The target was the Coenzyme Q-binding protein COQ10 START domain-containing protein.

Target sequence: MPTLTSGLRNLLRLTVDTDPFLIGLTFMLHQYREQGTFLCSPNEVFQIVIDVERYPDFVPWCKAVYIKEKINNQMVVDLLAAFHGIKGKYTSEVTFLSPSGTNEGWIKAVSSNGIFKHLYNEWQFIPIDENKTMVKFYIEFKFKSNSFSTLLNSVYKYTQSKIIAAFKDRAESLAKQKLS

Starting minibinder sequence: MKTAEEIFEEFREQGYKVIFTKRPDGRVSARLVRDDGTAFAFSNRDMPKAATKAKTPEELFDLLYEIMR

A model of the two together, with the target as the first chain:
């Protein structure tokens, strides 16, 4: 016969396995999408996004970037993020394809280390014409700990909601530098 | 104690190209780059303190993480 402790453990396991709230906490997947039109050629926008060593210049939460390896269409990048007293570091494996003619470009990043149990990030660069590009951003991730507070989640969502704006501002800044 | 310029010169002697960029907010960011495509970039807010102890980009990255809030 199972002991009271063994029976309680089995009951708690059944409750966790079937409780939608507890299942949600165990498999909390954060997702975010944003898109926007850039008044830049597809290659120009692609270069702004792939040039990760410039992120500390204009991405508010990106404090340091270390490109450890860059071979062909792949690179390994360490990132240090810090925002309002919250900090983290992680390593991403990045692959990419430059846009060409009417063919879209893309950048994909994956990580399963640092603060992330899982991270997948994708950029798409869709030519509209020679000087106009539709850019689509997607990110999904799971933190390693389910003890993250609602505040930490809200701060992270806020920083993500500013991603396209930061890159648009960068594109405008670079365009002004060319004219001066 | 070494100055930031002395530390960056030591990185140059190790084969890094050291590049500074003035940001719109008045800060100066730094990049350490090599011909093989490896690169390290960071904001200048913590640069002098971190640079005085670092001998490699890996050490600089870890020091920046330790001192950031």
């Amino acid at each position: 016969m199972p002991t009271l402790t063994s029976g309680l453990r089995n009951l708690l396991r059944l409750t966790v396995d079937t409780d939608p709230f507890l299942i949600g906490l165990t498999f909390m997947l954060h997702q975010y999408r944003e898109q926007g039109t850039f008044l830049c050629s597809p290659n120009e926008v692609f270069q702004i996004v792939i040039d990760v060593e410039r992120y500390p210049d204009f991405v508010p939460w990106c404090k340091a970037v270390y490109i450890k390896e860059k071979i062909n269409n792949q690179m390994v990048v360490d990132l240090l993020a810090a925002f309002h007293g919250i900090k983290g570091k992680y390593t991403s494996e990045v692959t990419f394809l430059s846009p060409s003619g009417t063919n879209e470009g893309w950048i994909k990043a994956v990580s399963s280390n640092g603060i992330f149990k899982h991270l997948y990030n994708e950029w798409q660069f869709i030519p509209i014409d020679e000087n106009k590009t539709m850019v689509k951003f997607y990110i999904e991730f799971k933190f390693k700990s389910n003890s993250f507070s609602t505040l930490l989640n809200s701060v992270y969502k806020y920083t993500q909601s500013k991603i396209i704006a930061a890159f648009k501002d960068r594109a405008e800044s670079l365009a002004k530098q060319k004219l001066s | 104690m070494k100055t930031a310029e002395e530390i960056f010169e030591e990185f140059r002697e190790q084969g890094y190209k050291v590049i500074f960029t003035k940001r719109p907010d008045g800060r100066v960011s730094a990049r350490l780059v090599r011909d093989d495509g490896t690169a390290f970039a960071f904001s200048n807010r913590d640069m002098p303190k971190a640079a005085t102890k670092a001998k490699t980009p890996e050490e600089l990255f870890d020091l920046l993480y330790e001192i950031m809030r």

All structures and binding outcomes described here were computed predictions, not measurements.

## Mutant 1: A39 and E66

The binder replacements A39->G and E66->Q were predicted to destabilize the complex greatly relative to the starting design, which remained the parent. In the binder's third strand, A39 had packed against target E53 and I67 and formed a backbone hydrogen bond with I67, whereas E66, in the third helix, only grazed target K87. The mutant could not be placed reliably on the target. Glycine lacks a side chain and loosens the backbone, so it may have weakened the pairing between binder and target strands.

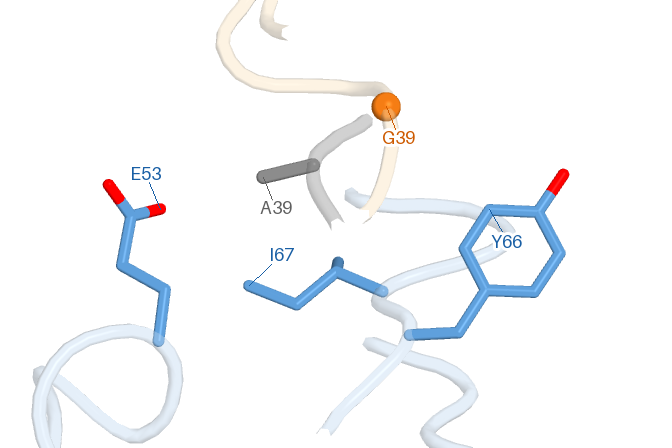
Binder A39->G laid onto the parent's pose, with the old side chain in gray, the new residue in orange and target E53, Y66 and I67 in blue. Throughout, dashed lines are the polar contacts of just the one model drawn; the description keeps to bonds found in a majority of the models.

## Mutant 2: D62 and L64

Together, D62->H and L64->E in the binder's third helix were expected to hurt badly and were not kept. D62 had formed a salt bridge with target K89, which histidine hardly reached. Glutamate, like the leucine before it, only brushed target A64 and L80, and now also skimmed K63. Both the lost charge pair and the new charge beside a nonpolar patch could have contributed.

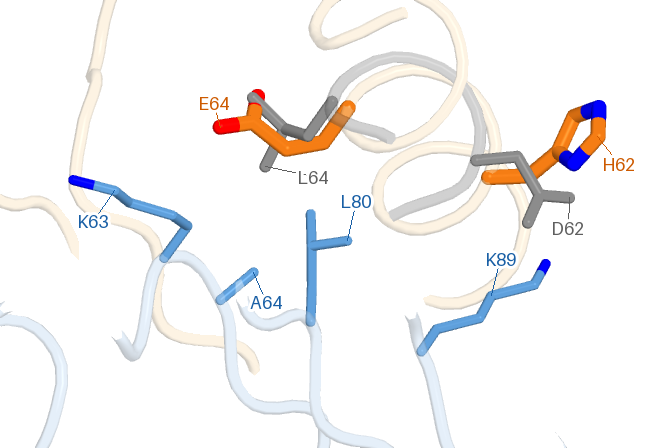
Binder D62->H and L64->E with target K63, A64, L80 and K89.

## Mutant 3: A39 and R69

A large destabilization was predicted for binder A39->Q with R69->H, so the parent stood. No dependable binding arrangement emerged. R69, at the binder's C terminus, had made only marginal contact with target G85. Suspicion therefore fell mainly on position 39, where polar glutamine may have been a poor substitute for alanine against target E53 and I67.

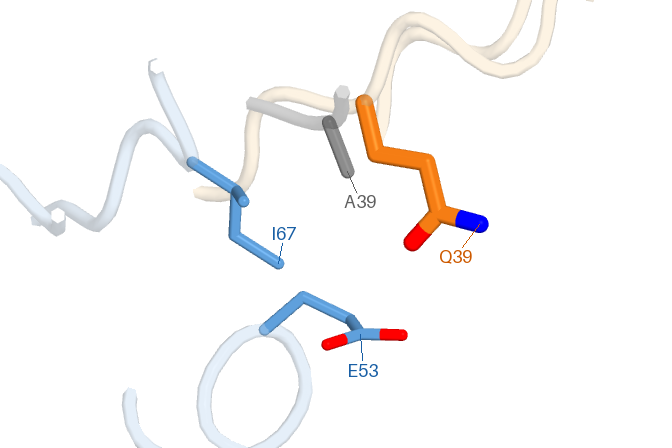
Binder A39->Q beside target E53 and I67.

## Mutant 4: A39 and E66

Pairing A39->Q with E66->H in the binder was expected to hurt severely, and the pair was discarded. The binder's position again became uncertain. Since E66 had scarcely touched target K87, the glutamine shared with the preceding mutant was the likelier cause, although it was never tested alone.

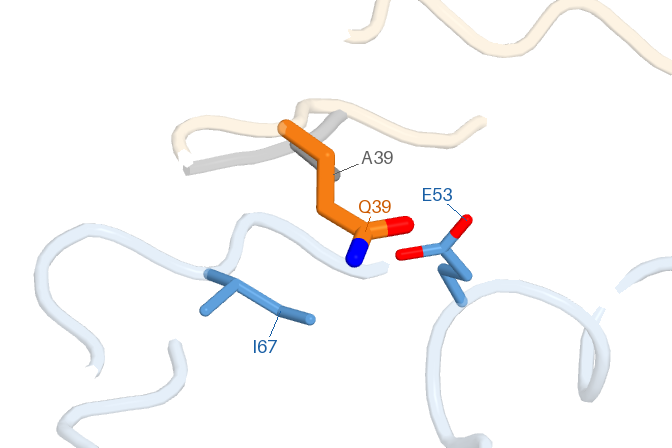
Binder A39->Q superimposed on the parent's pose, with target E53 and I67.

## Mutant 5: F42 and F61

The binder replacements F42->E and F61->L were predicted to destabilize the complex strongly, leaving the parent unchanged. F42 in the third strand had rested on target A64, while F61 in the third helix covered target A64, D78, L79, L80 and K89. The mutant had no trustworthy pose. Exchanging one ring for a charge and the other for a smaller side chain probably stripped nonpolar cover from the target's sheet.

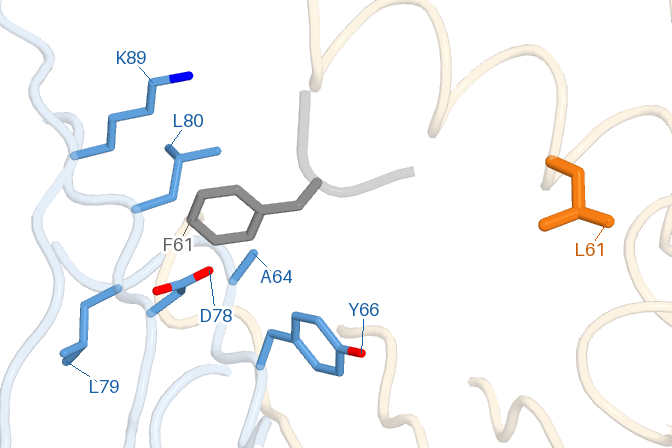
Binder F61->L laid onto the parent's pose, with target A64, Y66, D78, L79, L80 and K89.

## Mutant 6: A41 and S43

Binder A41->T with S43->D was expected to hurt greatly and was dropped. A41, in the third strand, had fitted against target E53 and P56 and bonded backbone to backbone with V65. S43, in the following loop, extended that pairing to target K63. The mutant could not be positioned with confidence. Branched threonine may have crowded the site, or aspartate may have been repelled by nearby target D57.

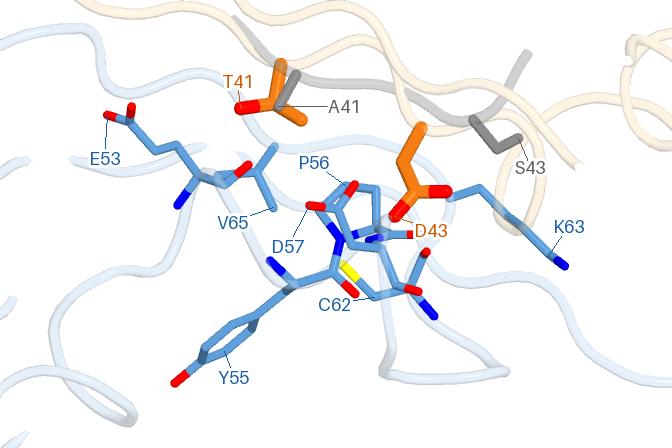
Binder A41->T and S43->D overlaid on the parent's pose, with target E53, P56, D57, K63 and V65.

## Mutant 7: F40 and Y65

With F40->P and Y65->Q in the binder, the predicted complex was much less stable, and the parent was retained. F40, in the third strand, had lain against target A64 and Y66. Y65, in the third helix, had spanned target L80, K87, G88 and K89. No reliable pose remained. Proline distorts strands and glutamine lacks tyrosine's broad ring, so either could have been responsible.

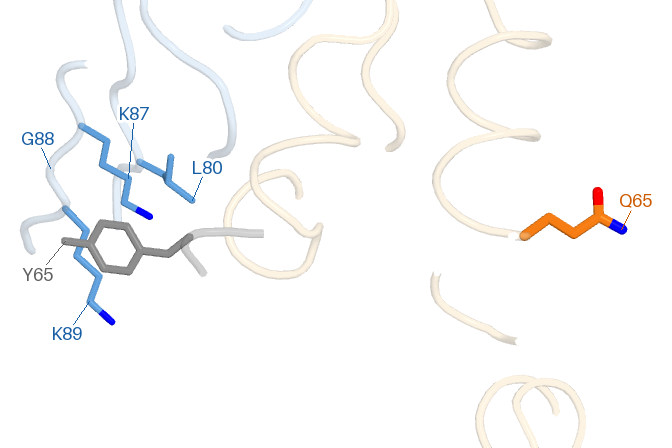
Binder Y65->Q laid onto the parent's pose, with target L80, K87, G88 and K89.

## Mutant 8: F42 and R69

The binder replacements F42->W and R69->E were predicted to stabilize the complex, and this mutant became the parent. Tryptophan kept the packing against target A64, and glutamate, like arginine, only skimmed target G85. Elsewhere, binder M68 gained packing against target K87. The larger ring may have filled space better, or an acidic terminus may have suited this lysine-bearing part of the target, but the two effects could not be separated.

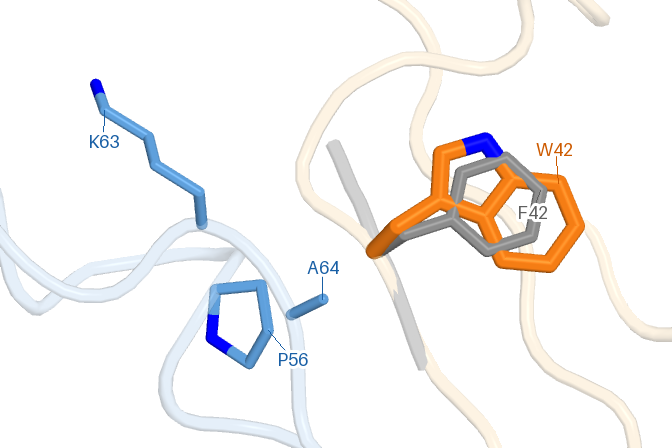
Binder F42->W with target P56, K63 and A64.

## Mutant 9: F40 and S43

On the new parent, F40->H and S43->F were expected to hurt substantially, and neither was carried forward. Binder F40 had packed against target Y66, while S43 touched target P56 and K63 and hydrogen bonded to the K63 backbone. The mutant's placement was unresolved. Histidine may have been too polar for its site, and phenylalanine too bulky for the end of the paired strand.

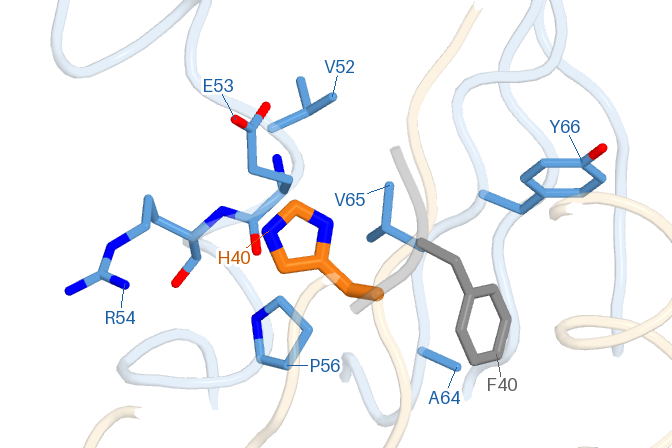
Binder F40->H superimposed on the parent's pose, with target residues including A64, V65 and Y66.

## Mutant 10: E58 and Y65

E58->W and Y65->E, both in the binder's third helix, were predicted to destabilize the complex markedly and were rejected. Tryptophan retained contact with target Y66 and also reached K68. Glutamate at binder position 65 kept the packing against target L80 and K89 and the backbone hydrogen bond to K87, and added a salt bridge with K89, but lost the packing against K87 and G88. Binder A41 also gained contact with target P56. The added interactions apparently could not offset the loss of the tyrosine ring, or some cost of the tryptophan.

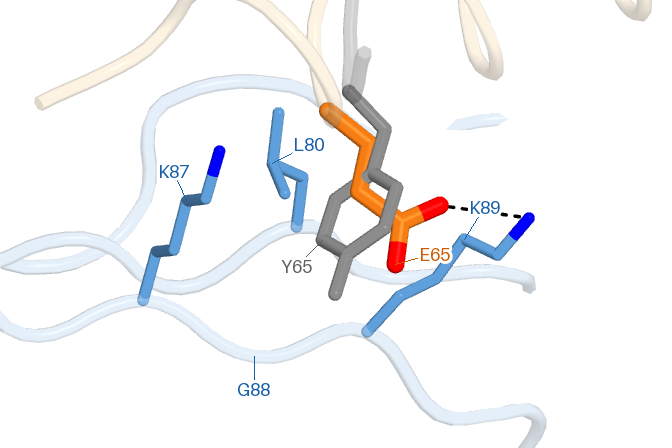
Binder Y65->E with target L80, K87, G88 and K89.

## Mutant 11: F40 and E58

Combining binder F40->H with E58->I was expected to hurt heavily, so the parent stayed. Both original residues had packed against target Y66, one from the strand and one from the helix, and the mutant yielded no credible pose. This second result with histidine suggested that binder position 40 preferred a nonpolar side chain, though another replacement accompanied it each time.

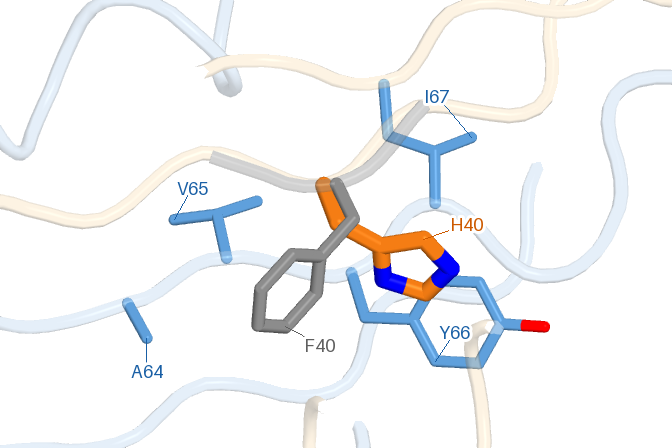
Binder F40->H overlaid on the parent's pose, with target A64, V65, Y66 and I67.

## Mutant 12: I7 and M68

Binder I7->V with M68->V was expected to help, and both replacements passed into the parent. Position 7, in the first helix, had no persistent target contact before or after. In the binder's terminal loop, V68 preserved methionine's packing against target K63, L80 and A82 and its backbone hydrogen bond to K87, but no longer packed against K87. The contacts did not explain the gain, although a shorter, less flexible side chain may have been easier to hold in place.

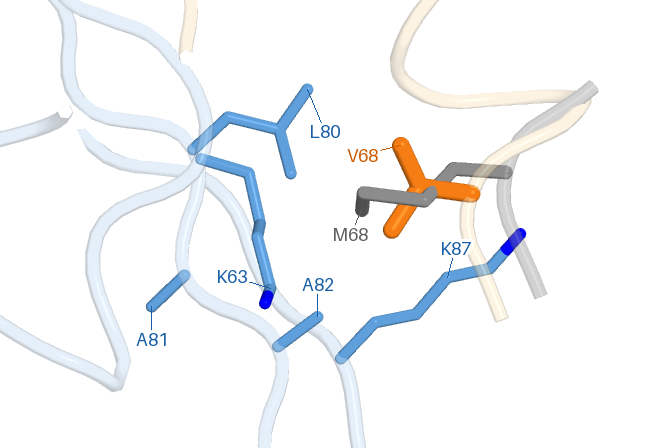
Binder M68->V with target K63, L80, A81, A82 and K87.

## Mutant 13: G37 and W42

G37->D and W42->Y in the binder's third strand were predicted to destabilize the complex sharply and were set aside. Aspartate lost glycine's faint contact with target I67 and K70. Tyrosine only brushed target P56, K63 and A64, where tryptophan had packed against A64. Binder R31, T38 and A39 lost their packing against target E53, K68 and I67, respectively. New hydrogen bonds joined binder R27 to the backbone of target P56 and D57, and binder T38 to target E53. This pattern suggested that the strand had shifted into a poorer fit.

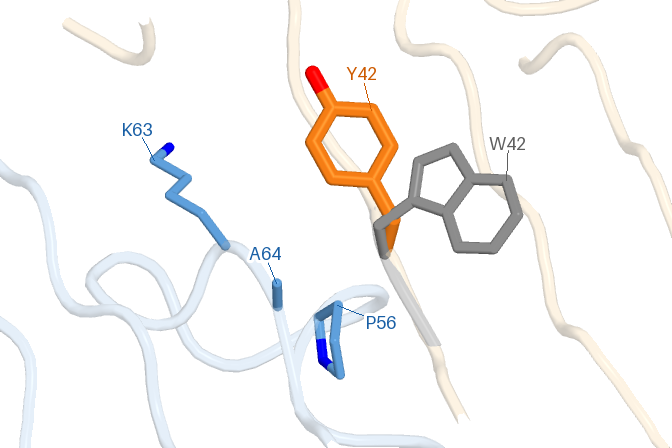
Binder W42->Y with target P56, K63 and A64.

## Mutant 14: F40 and L64

The binder replacements F40->A and L64->A were expected to hurt a great deal and were not adopted. No well-defined complex was obtained. Alanine was probably too short to replace the packing of F40 against target Y66. Binder L64 had hardly touched target A64 and L80, but shortening it may have weakened the binder's own core.

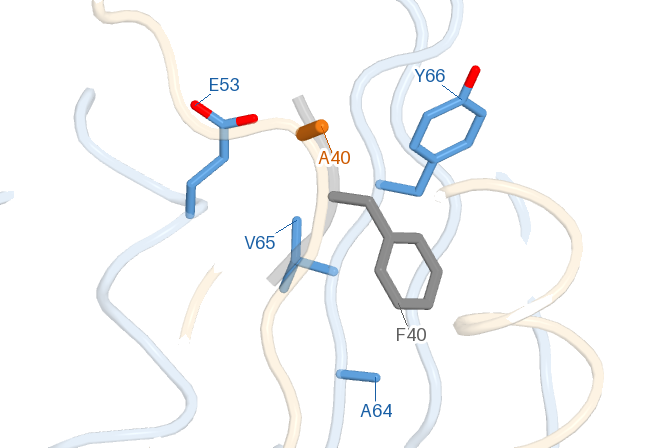
Binder F40->A with target E53, A64, V65 and Y66.

## Mutant 15: P57 and V68

For binder P57->E with V68->I, the prediction was a large destabilization, and the parent was kept. P57, early in the third helix, had rested against target Y66, and V68 against target K63, L80 and A82. The mutant's binding position was uncertain. Because position 68 had accommodated both methionine and valine, exchanging proline for a charged residue seemed the likelier cause, though a poor fit of isoleucine remained possible.

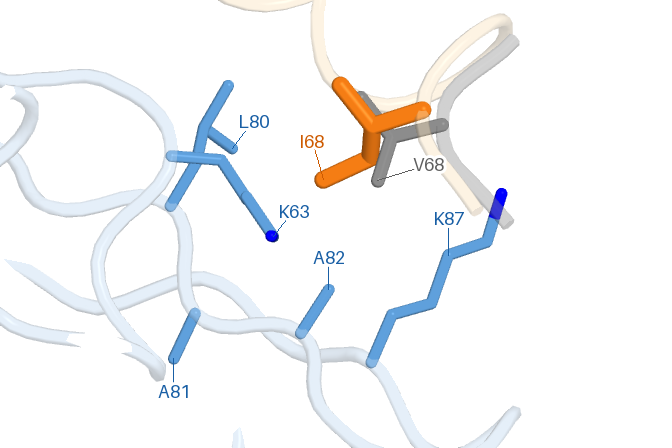
Binder V68->I with target K63, L80, A81, A82 and K87.

## Mutant 16: F40 and W42

F40->L and W42->F in the binder's third strand were predicted to stabilize the complex, making this mutant the parent. Leucine maintained the packing against target Y66, and the restored phenylalanine that against target A64. Binder F61 now also packed against target Y66. The smaller nonpolar side chains may have let the helix settle closer, though neither could be credited alone. The result also showed that tryptophan was not required at position 42.

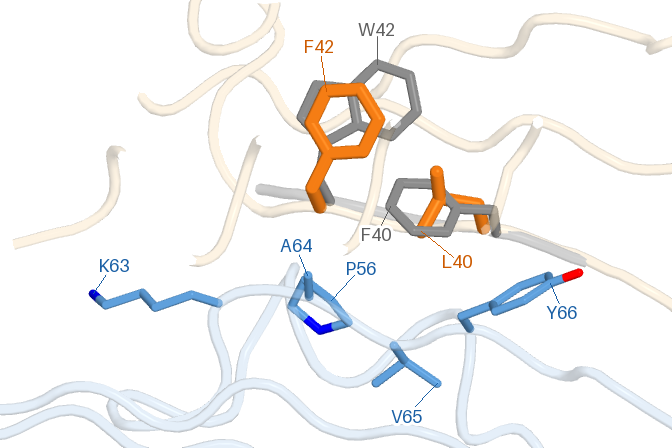
Binder F40->L and W42->F with target P56, K63, A64, V65 and Y66.

## Mutant 17: T38 and F61

Binder T38->Q with F61->Q was expected to hurt and was not retained. In the third strand, T38 had only grazed target I67 and K68, whereas glutamine packed against K68 and hydrogen bonded to its backbone. Binder Q61 still reached target Y66, D78 and K89 but lost A64, L79 and L80, and binder S43 stopped packing against target K63. The loss of nonpolar contact plausibly outweighed the new hydrogen bond.

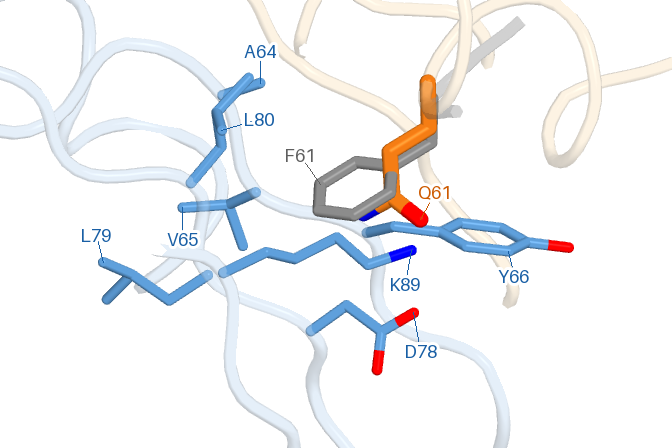
Binder F61->Q with target A64, Y66, D78, L79, L80 and K89.

## Mutant 18: A39 and L40

The binder replacements A39->K and L40->M were predicted to destabilize the complex, and the parent stood. Lysine kept the backbone pairing with target I67 and added a hydrogen bond to that backbone, but lost alanine's packing against target E53 without forming a salt bridge. Methionine, like leucine, lay against target Y66. Binder T38 gained packing and a hydrogen bond with target E53, and binder F61 reached target V65, while binder S43 lost its packing against target K63. These mixed changes pointed to no single cause.

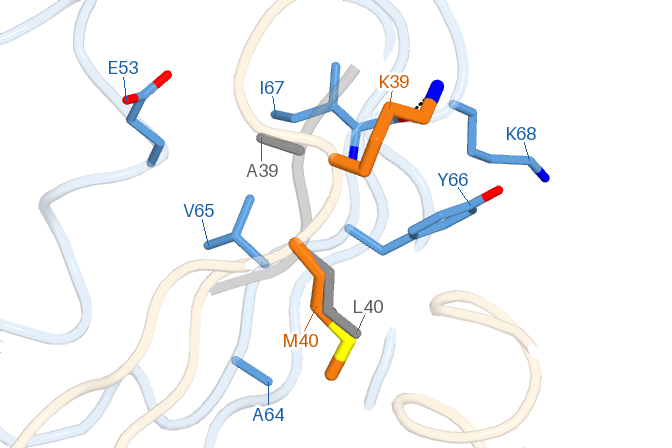
Binder A39->K and L40->M with target E53, A64, V65, Y66, I67 and K68.

## The resulting design and the target's preferences

The best design overall was mutant 16, with the sequence: MKTAEEVFEEFREQGYKVIFTKRPDGRVSARLVRDDGTALAFSNRDMPKAATKAKTPEELFDLLYEIVE

It differed from the start by I7->V, F40->L, M68->V and R69->E, position 42 having returned to phenylalanine. Its interface was modelled with confidence, and its complex was predicted to be far more stable than the starting one.

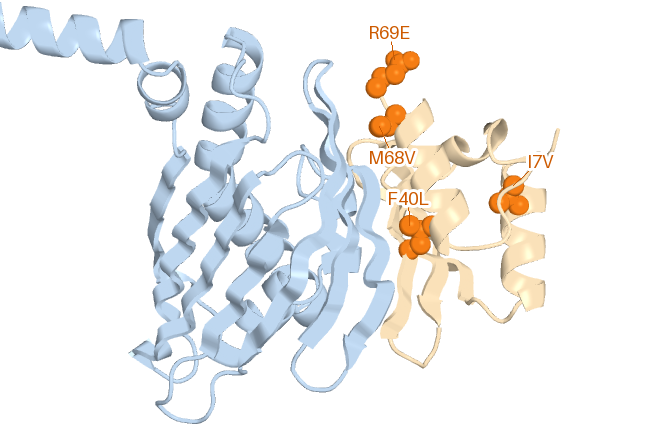
The whole final complex, with the target in pale blue, the binder in pale orange and the side chains that differ from the start as orange spheres.

The predictions favored a binder that extended the target's sheet, with the backbones of binder positions 39, 41 and 43 bonded to target I67, V65 and K63. Alanine at 39 and 41 and serine at 43 were preferred to every alternative tried. Between them, the favored side chains were sizeable and nonpolar: leucine or phenylalanine at 40 against target Y66, and phenylalanine or tryptophan at 42 against target A64.

In the binder's third helix, the predictions favored aromatic F61 and Y65 over the target surface around L80 and K89, P57 and E58 against target Y66, and acidic D62 opposite target K89. Beyond the helix, a compact valine at binder position 68 suited target K63, L80 and A82. Binder R23 and S29 met target D57, and binder R31 formed a salt bridge with target E53, but these positions were never varied.

The predictions disfavored mutants with glycine or proline in the paired stretch of strand, longer side chains at binder position 39, small or polar residues at 40, polar ones at 42, or no ring at 61 or 65. Because replacements always came in pairs, these preferences remained inferences. Across the series, new hydrogen bonds and salt bridges did not rescue the predicted stability of mutants that gave up close packing against the target's sheet.